Designing a nanobody against a nucleotidyltransferase domain-containing protein

The target, a nucleotidyltransferase domain-containing protein from a Deltaproteobacteria bacterium: MRHIISLSSVKAIYLNREELLEELKKACEDALKKFPTIREILLFGSLARGEETGLSDIDLFIVAENLPDNPFERIKPYFDFFADRLKIGIDIIVVNPSEKENFKELLKNSLPLIVRSKEV

The starting nanobody, numbered sequentially along its chain: QVQLQESGGGLVQPGGSLRLSCIASGRTSSIRIMGWFRQVPGKERTFVSGIMWSAGFTYYVNSVKGRFTISRDRAKNTVYLQMNSLKPEDTAVYYCAAWDIGDPNTYWGQGTQVTVSS

Predicted starting complex, target first:
Amino acid sequence: MRHIISLSSVKAIYLNREELLEELKKACEDALKKFPTIREILLFGSLARGEETGLSDIDLFIVAENLPDNPFERIKPYFDFFADRLKIGIDIIVVNPSEKENFKELLKNSLPLIVRSKEV
Amino acid sequence: QVQLQESGGGLVQPGGSLRLSCIASGRTSSIRIMGWFRQVPGKERTFVSGIMWSAGFTYYVNSVKGRFTISRDRAKNTVYLQMNSLKPEDTAVYYCAAWDIGDPNTYWGQGTQVTVSS
Repeated sequence: MRHIISLSSVKAIYLNREELLEELKKACEDALKKFPTIREILLFGSLARGEETGLSDIDLFIVAENLPDNPFERIKPYFDFFADRLKIGIDIIVVNPSEKENFKELLKNSLPLIVRSKEV
Repeated sequence: QVQLQESGGGLVQPGGSLRLSCIASGRTSSIRIMGWFRQVPGKERTFVSGIMWSAGFTYYVNSVKGRFTISRDRAKNTVYLQMNSLKPEDTAVYYCAAWDIGDPNTYWGQGTQVTVSS
């Protein structure tokens, strides 16, 4: 299994890392317009650590306010949004701010992509 | 291509307990959420409880908090709903649900009837 994200040497088959991260940041900025309750979006997993080997998914962690208690209702709109725009495998965790604290280890080497300023 | 099969429903008196089970089969490696919904005839399915498959976080609608407990056995691809202190208002068909990120979709079981007689 070849790494999709570490693709600077395999340009003919896969997007390179810099192009993927640029597309991802643009998608995150657009997400703030569609989902005004988003507080943070973080990249985690091997792509965040620069270890994109055998990756099939981009690992996103979304912190948002006013989430429904129903996790099926939480994940689908965000998943659909990013999957449509990035055309690559996406794995998403969506939590409210108080739930984020339970993921400290997962987020240890995460890269923040969006941090909404103080209001909202 | 996920198939879900519920079991454990039945008739119970108010204050009683039941334990529902749901076994997932087929291509289950991409399941991210499993849970339970319920439906009273003539109404839409409503959320009862869910669990994030890998992380184990649990979610409950307010009306069942403290009475229902969701859990999972990852080795058996099975989710459970322990229902205690049952009330007549809990009477419904209970459906198992799974969100599969590999084929982005919610999959549903056939349902199991829970009846709490007053």

Every structure and binding outcome here is a computational prediction, and nothing has been measured.

(1) The first round applies G35->Q, F57->W and T106->I to the nanobody, and computed binding goes down sharply. Originally, G35 and T106 lie by target F72, and F57 rests on target N102 and F103. The bulkier replacements may crowd these sites, but no reliable complex emerges to show it.

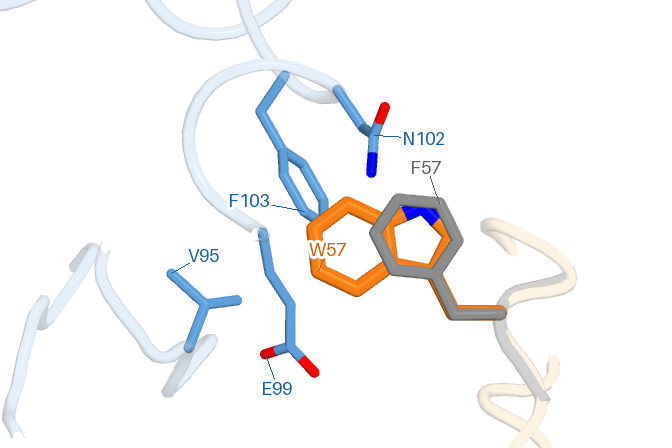
Binder F57->W on the earlier pose near target E99, N102 and F103, with the old side chain gray, the new one orange and target residues blue. Dashes in these pictures mark polar contacts in a single prediction; the description keeps to bonds found in a majority of the models.

(2) With Y59->R and T106->W, the predicted effect is strongly negative. In the incumbent, still the starting design, Y59 in CDR2 lies against target P71 and R74. An arginine there might repel R74, although the variant's placement is too uncertain to tell.

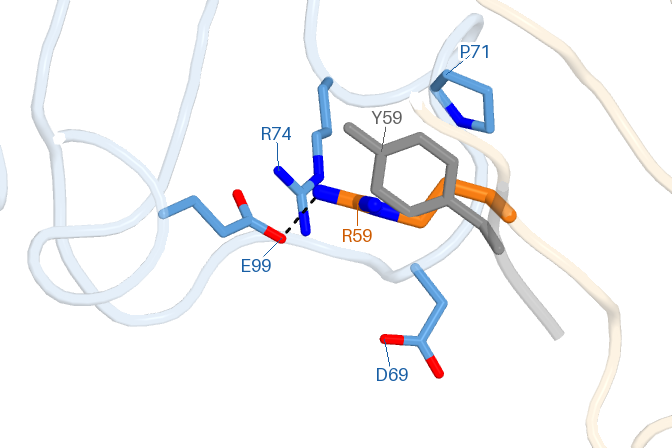
Binder Y59->R with target P71, R74 and E99.

(3) F57->Y with G102->N underperforms in silico. The ring at binder position 57 keeps target F103 but trades target N102 for I93 and L106. In CDR3, the new asparagine finds no stable partner and P104 leaves target F79, which may contribute to the decline.

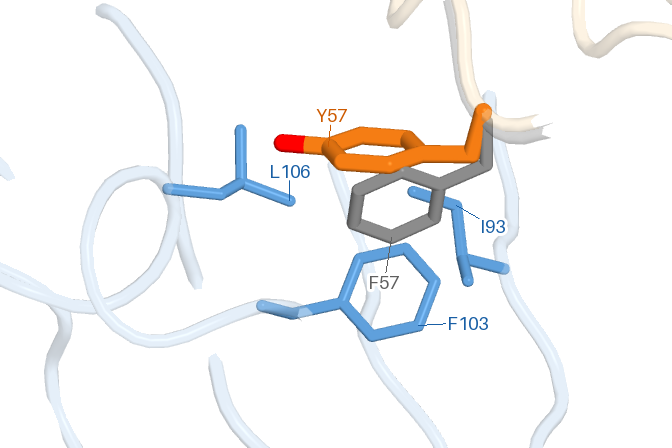
Binder F57->Y, the old binder overlaid on the new pose, with target I93, F103 and L106.

(4) After I33->P and Y59->N, predicted binding is greatly reduced. In CDR1, isoleucine covers target P71, F72 and I75, whereas proline reaches only F72. Asparagine merely grazes target P71 and the nanobody shifts, suggesting that these smaller side chains seat it poorly on the hydrophobic helix.

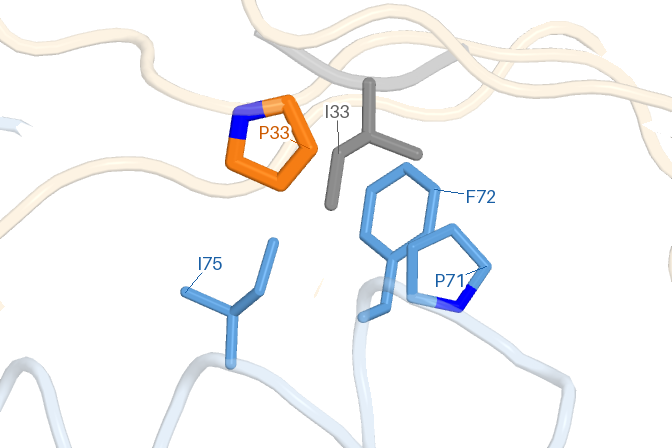
Binder I33->P with target P71, F72 and I75.

(5) I33->W, M34->F and W99->Q together lower computed binding. Binder W33 loses target P71, while position 34 remains peripheral. Binder W99 spans target F72, I75, K76 and F79; glutamine retains only F72, and its hydrogen bond to that residue's backbone may not repay the lost surface.

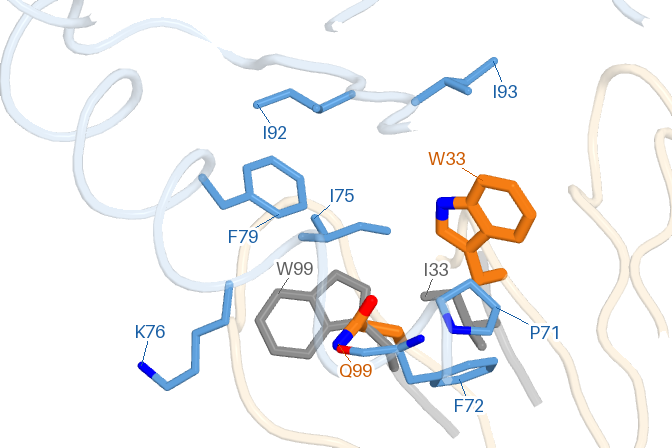
Binder I33->W and W99->Q with target P71, F72, I75, K76 and F79.

(6) W99->R, I101->R and G102->N change CDR3, and predicted binding is improved. Binder R99 still lies along target F72 and I75. Binder R101 gives up target F79 but forms salt bridges with D57 and D59, and binder N102 hydrogen-bonds to the target's I90 backbone. Positive charge plausibly suits this acidic patch, and all three mutations enter the incumbent.

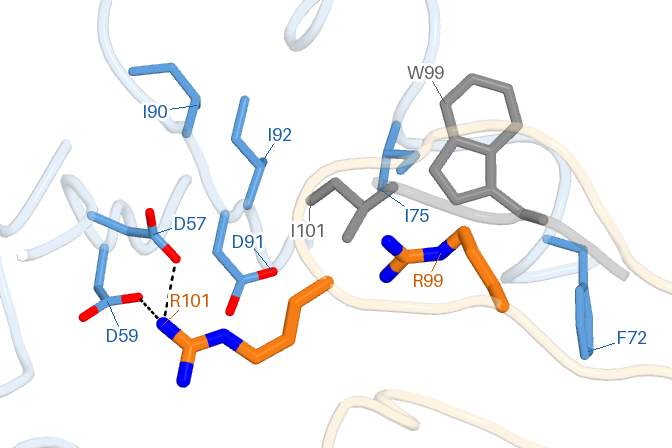
Binder W99->R and I101->R with target D57, D59, F72, I75 and D91.

(7) The pair A55->V and D103->T outperforms the incumbent in silico and is retained. Valine in CDR2 extends alanine's contact with target F103 to L106, probably filling hydrophobic space. Binder position 103 only brushes target F79 either way, so any benefit from it is unexplained by contacts.

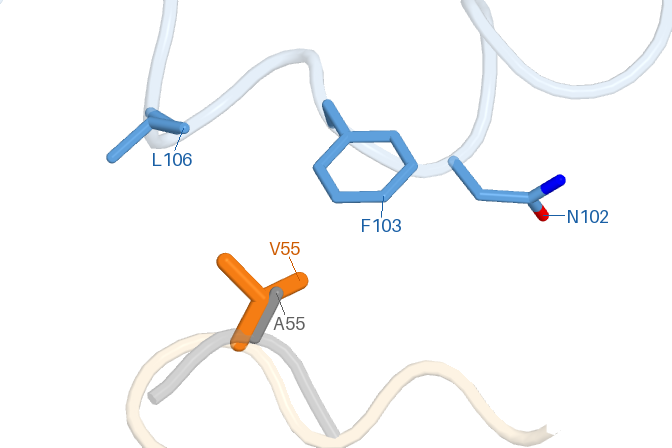
Binder A55->V with target F103 and L106.

(8) Y59->E, R101->N and N102->R have a strongly negative predicted effect. Binder E59 pairs with target R74 but sits close to the like-charged E99. Binder N101 forfeits the salt bridges to target D57 and D59. Binder R102 recovers the D57 bridge but loses the asparagine's hydrogen bonds to target I90, so moving the charge appears a poor exchange.

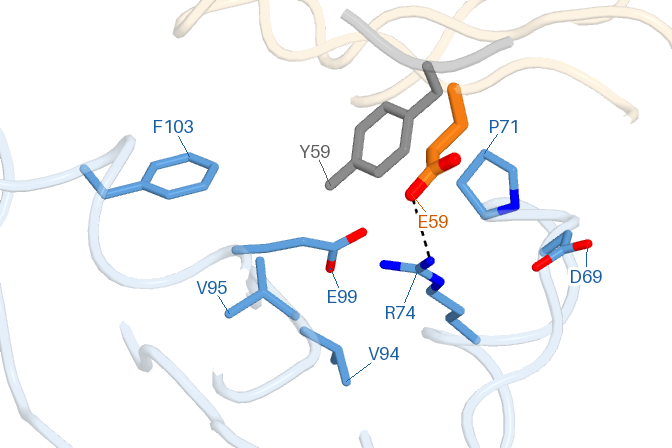
Binder Y59->E with target P71, R74 and E99.

(9) Under G35->K, V55->P, N102->E and P104->A, computed binding falls steeply. The incumbent's N102 bonds to target D57 and I90, and its P104 rests on target K76 and F79. Glutamate could be repelled by D57 and lysine could crowd target F72, but without a dependable pose both remain conjecture.

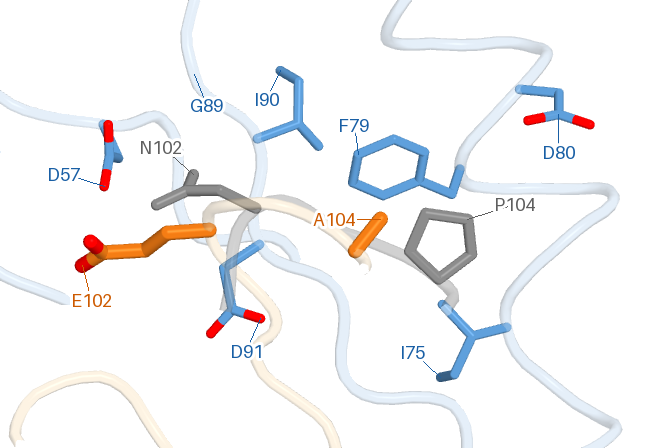
Binder N102->E and P104->A on the earlier pose, with target D57, F79 and I90.

(10) A variant carrying R32->K, G35->S, F57->Y and R99->K underperforms by a wide margin in silico. Binder K32 keeps the salt bridge to target D91 but not D59. Binder K99 holds only target F72, losing the I75, D91 and I92 contacts that arginine makes in the incumbent. Binder Y57 hydrogen-bonds to target N102. Binder S35 meets target F72 while framework F47 loses it, hinting that even a small side chain disturbs this site.

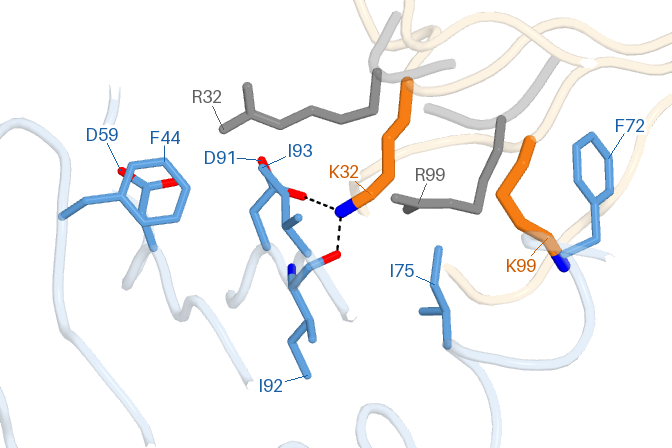
Binder R32->K and R99->K with target D59, F72, I75, D91 and I92.

(11) With I33->W, V55->F, A98->L and T103->E, predicted binding is reduced. Binder F55 adds target I93, W33 keeps the same partners, and positions 98 and 103 stay marginal. Elsewhere, salt bridges from binder R32 to target D59 and binder R101 to target D57 disappear, perhaps outweighing the added packing.

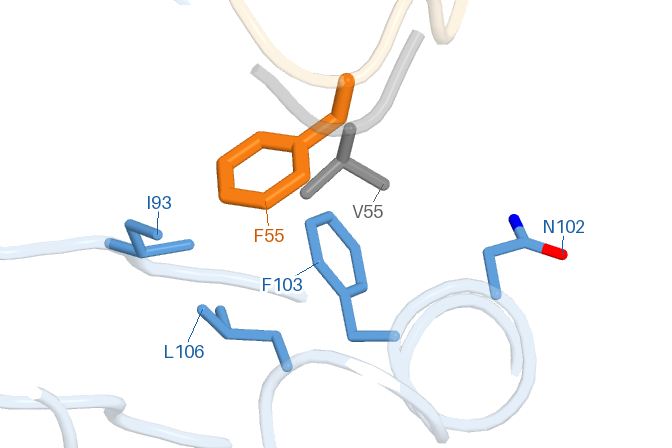
Binder V55->F with target I93, F103 and L106.

(12) For I33->L, S54->I, F57->Y and D100->A, computed binding goes up, and all four are carried forward. Binder L33 and Y57 keep their predecessors' partners, and positions 54 and 100 make no lasting contact. Binder N102 gains target G89 but loses D57, and binder R32 loses target D59. These contacts do not explain the gain, though removing an aspartate may help beside an acidic surface.

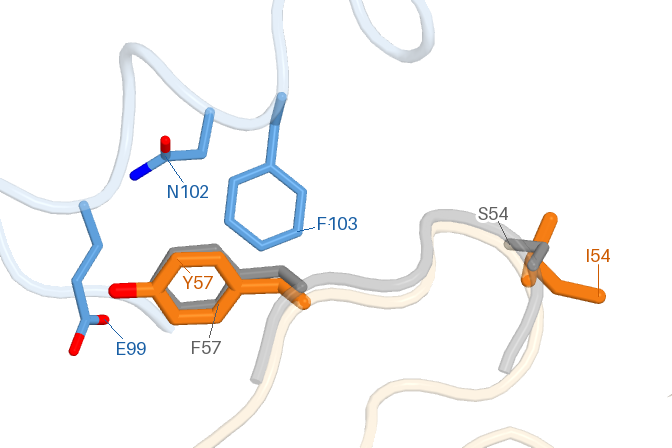
Binder F57->Y and S54->I with target E99, N102 and F103.

(13) Combining L33->I, Y59->A, R101->K and T106->V greatly reduces predicted binding. Binder positions 33 and 106 keep their contacts, and K101 still bridges to target D57, though it leaves D91. Binder A59 retains target P71 but loses tyrosine's packing and hydrogen bond with E99. Binder Y57 picks up a hydrogen bond to E99, apparently without compensating.

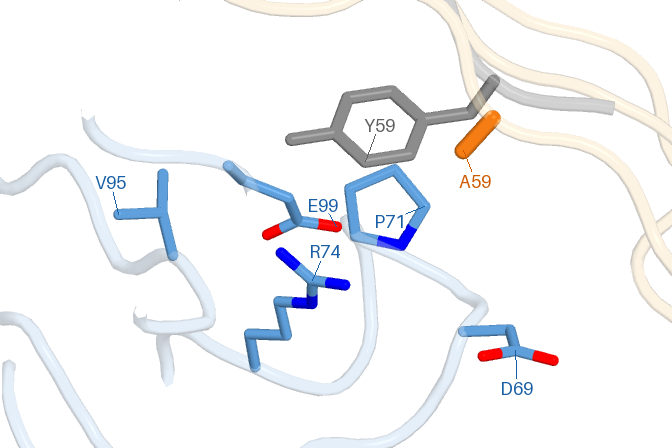
Binder Y59->A with target P71 and E99.

(14) The predicted effect of G35->F, V55->T and Y59->H is severely negative. No trustworthy complex is obtained. Possible causes are crowding of target F72, a polar group against target F103 and L106, and a ring too short to link target P71 and E99 as tyrosine does.

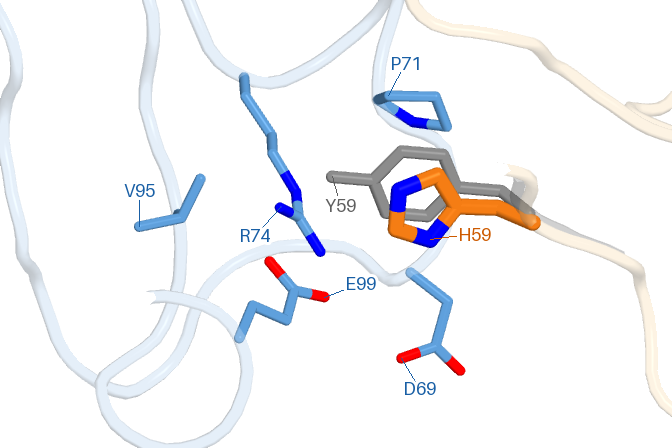
Binder Y59->H on the earlier pose, with target P71, R74 and E99.

(15) V55->I with T103->V underperforms the incumbent in silico. Although larger, binder I55 keeps target F103 and loses L106, suggesting that shape matters as well as hydrophobicity. Binder V103 skims target F79 and gives up threonine's faint contact with I75.

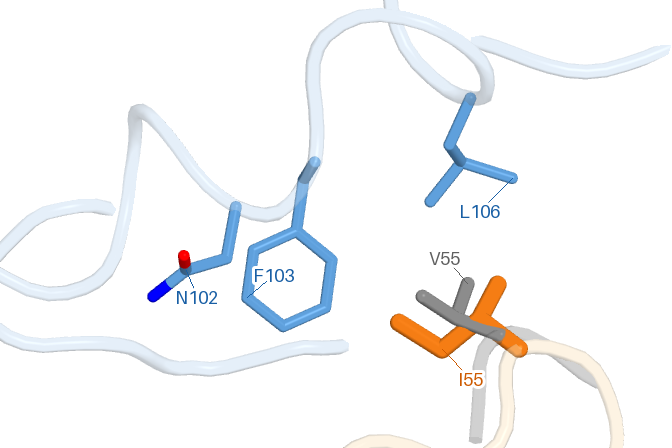
Binder V55->I with target F103 and L106.

(16) Y59->G, N102->E and T106->S send computed binding far down. Binder G59 loses target P71 and E99, E102 abandons target G89 and the I90 backbone, and S106 scarcely reaches target F72. Each mutation removes contacts, so the loss may well be shared.

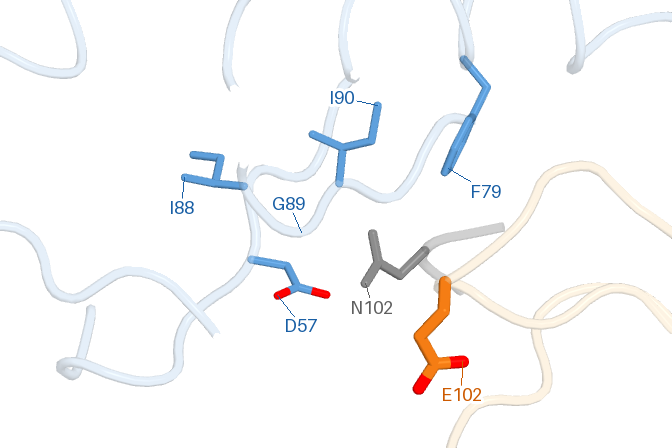
Binder N102->E with target D57, F79, G89 and I90.

(17) With R99->Y, N102->Y, T103->S and T106->P, predicted binding is reduced. Binder Y99 covers target F72 and I75 but lacks arginine's hydrogen bond to the I92 backbone. Binder Y102 gains a bond to target D57 and keeps the main-chain pairing with I90, yet loses the side-chain bond to it. Positions 103 and 106 change little, so the lost bonds to the target strand are a plausible cause.

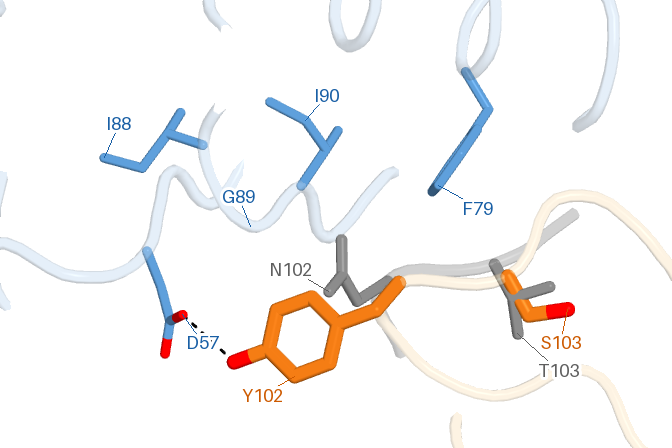
Binder N102->Y and T103->S with target D57, F79, G89 and I90.

(18) R32->K, L33->W and G35->I lower computed binding markedly. Binder K32 bridges to target D59 and D91, but W33 loses leucine's hold on target P71 and F72. Binder I35 presses on F72 and the pose moves, parting binder Y59 from target P71 and binder V55 from target F103. Added bulk in CDR1 may displace the nanobody.

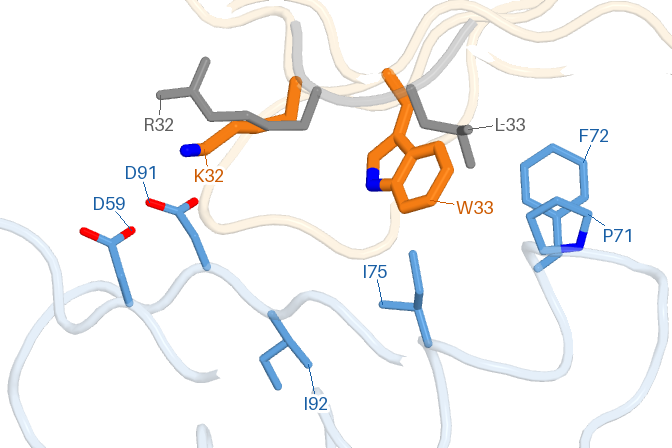
Binder L33->W and R32->K with target D59, P71, F72 and D91.

The best design is the incumbent from round 12. It has a confidently modelled interface and far outperforms the start in silico, carrying I33->L, S54->I, A55->V, F57->Y, W99->R, D100->A, I101->R, G102->N and D103->T.

Its sequence: QVQLQESGGGLVQPGGSLRLSCIASGRTSSIRLMGWFRQVPGKERTFVSGIMWIVGYTYYVNSVKGRFTISRDRAKNTVYLQMNSLKPEDTAVYYCAARARNTPNTYWGQGTQVTVSS

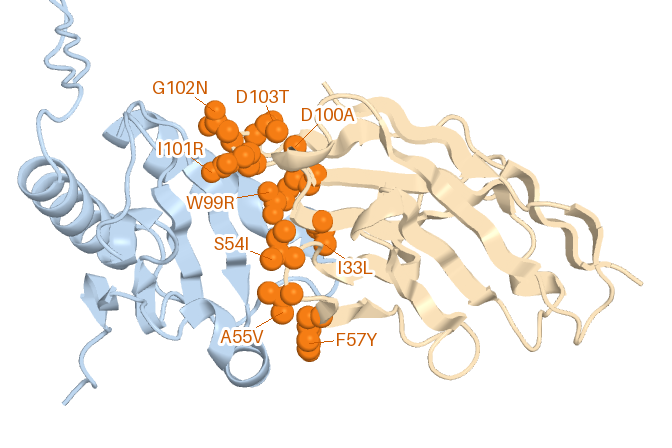
The final complex, with the target pale blue, the binder pale orange and side chains that differ from the start as orange spheres.

The predictions favor a binder that encloses target F72 and its neighbors in a close-fitting, largely hydrophobic surface, supplied by L33, framework F37 and F47, A97 and T106, with P104 against target K76 and F79. At the patch formed by target I93, F103 and L106, they favor binder M52, a compact valine at 55 and an aromatic ring at 57. Binder Y59 links target P71 to E99 through its ring and hydroxyl.

Target D57 and D91 appear to call for positive charge, provided by binder R101 and R32. Binder R99 combines packing on the helix with a hydrogen bond to the target's I92 backbone, and binder N102 pairs with the strand at target I90.

Above all, the predictions favor retaining binder G35 and Y59: every large decline involves replacing at least one of them, and every such replacement accompanies a large decline. They also disfavor tryptophan at binder position 33, glutamate at 102 and giving up the arginines. Because no mutation is tested alone, these preferences remain inferences from combinations.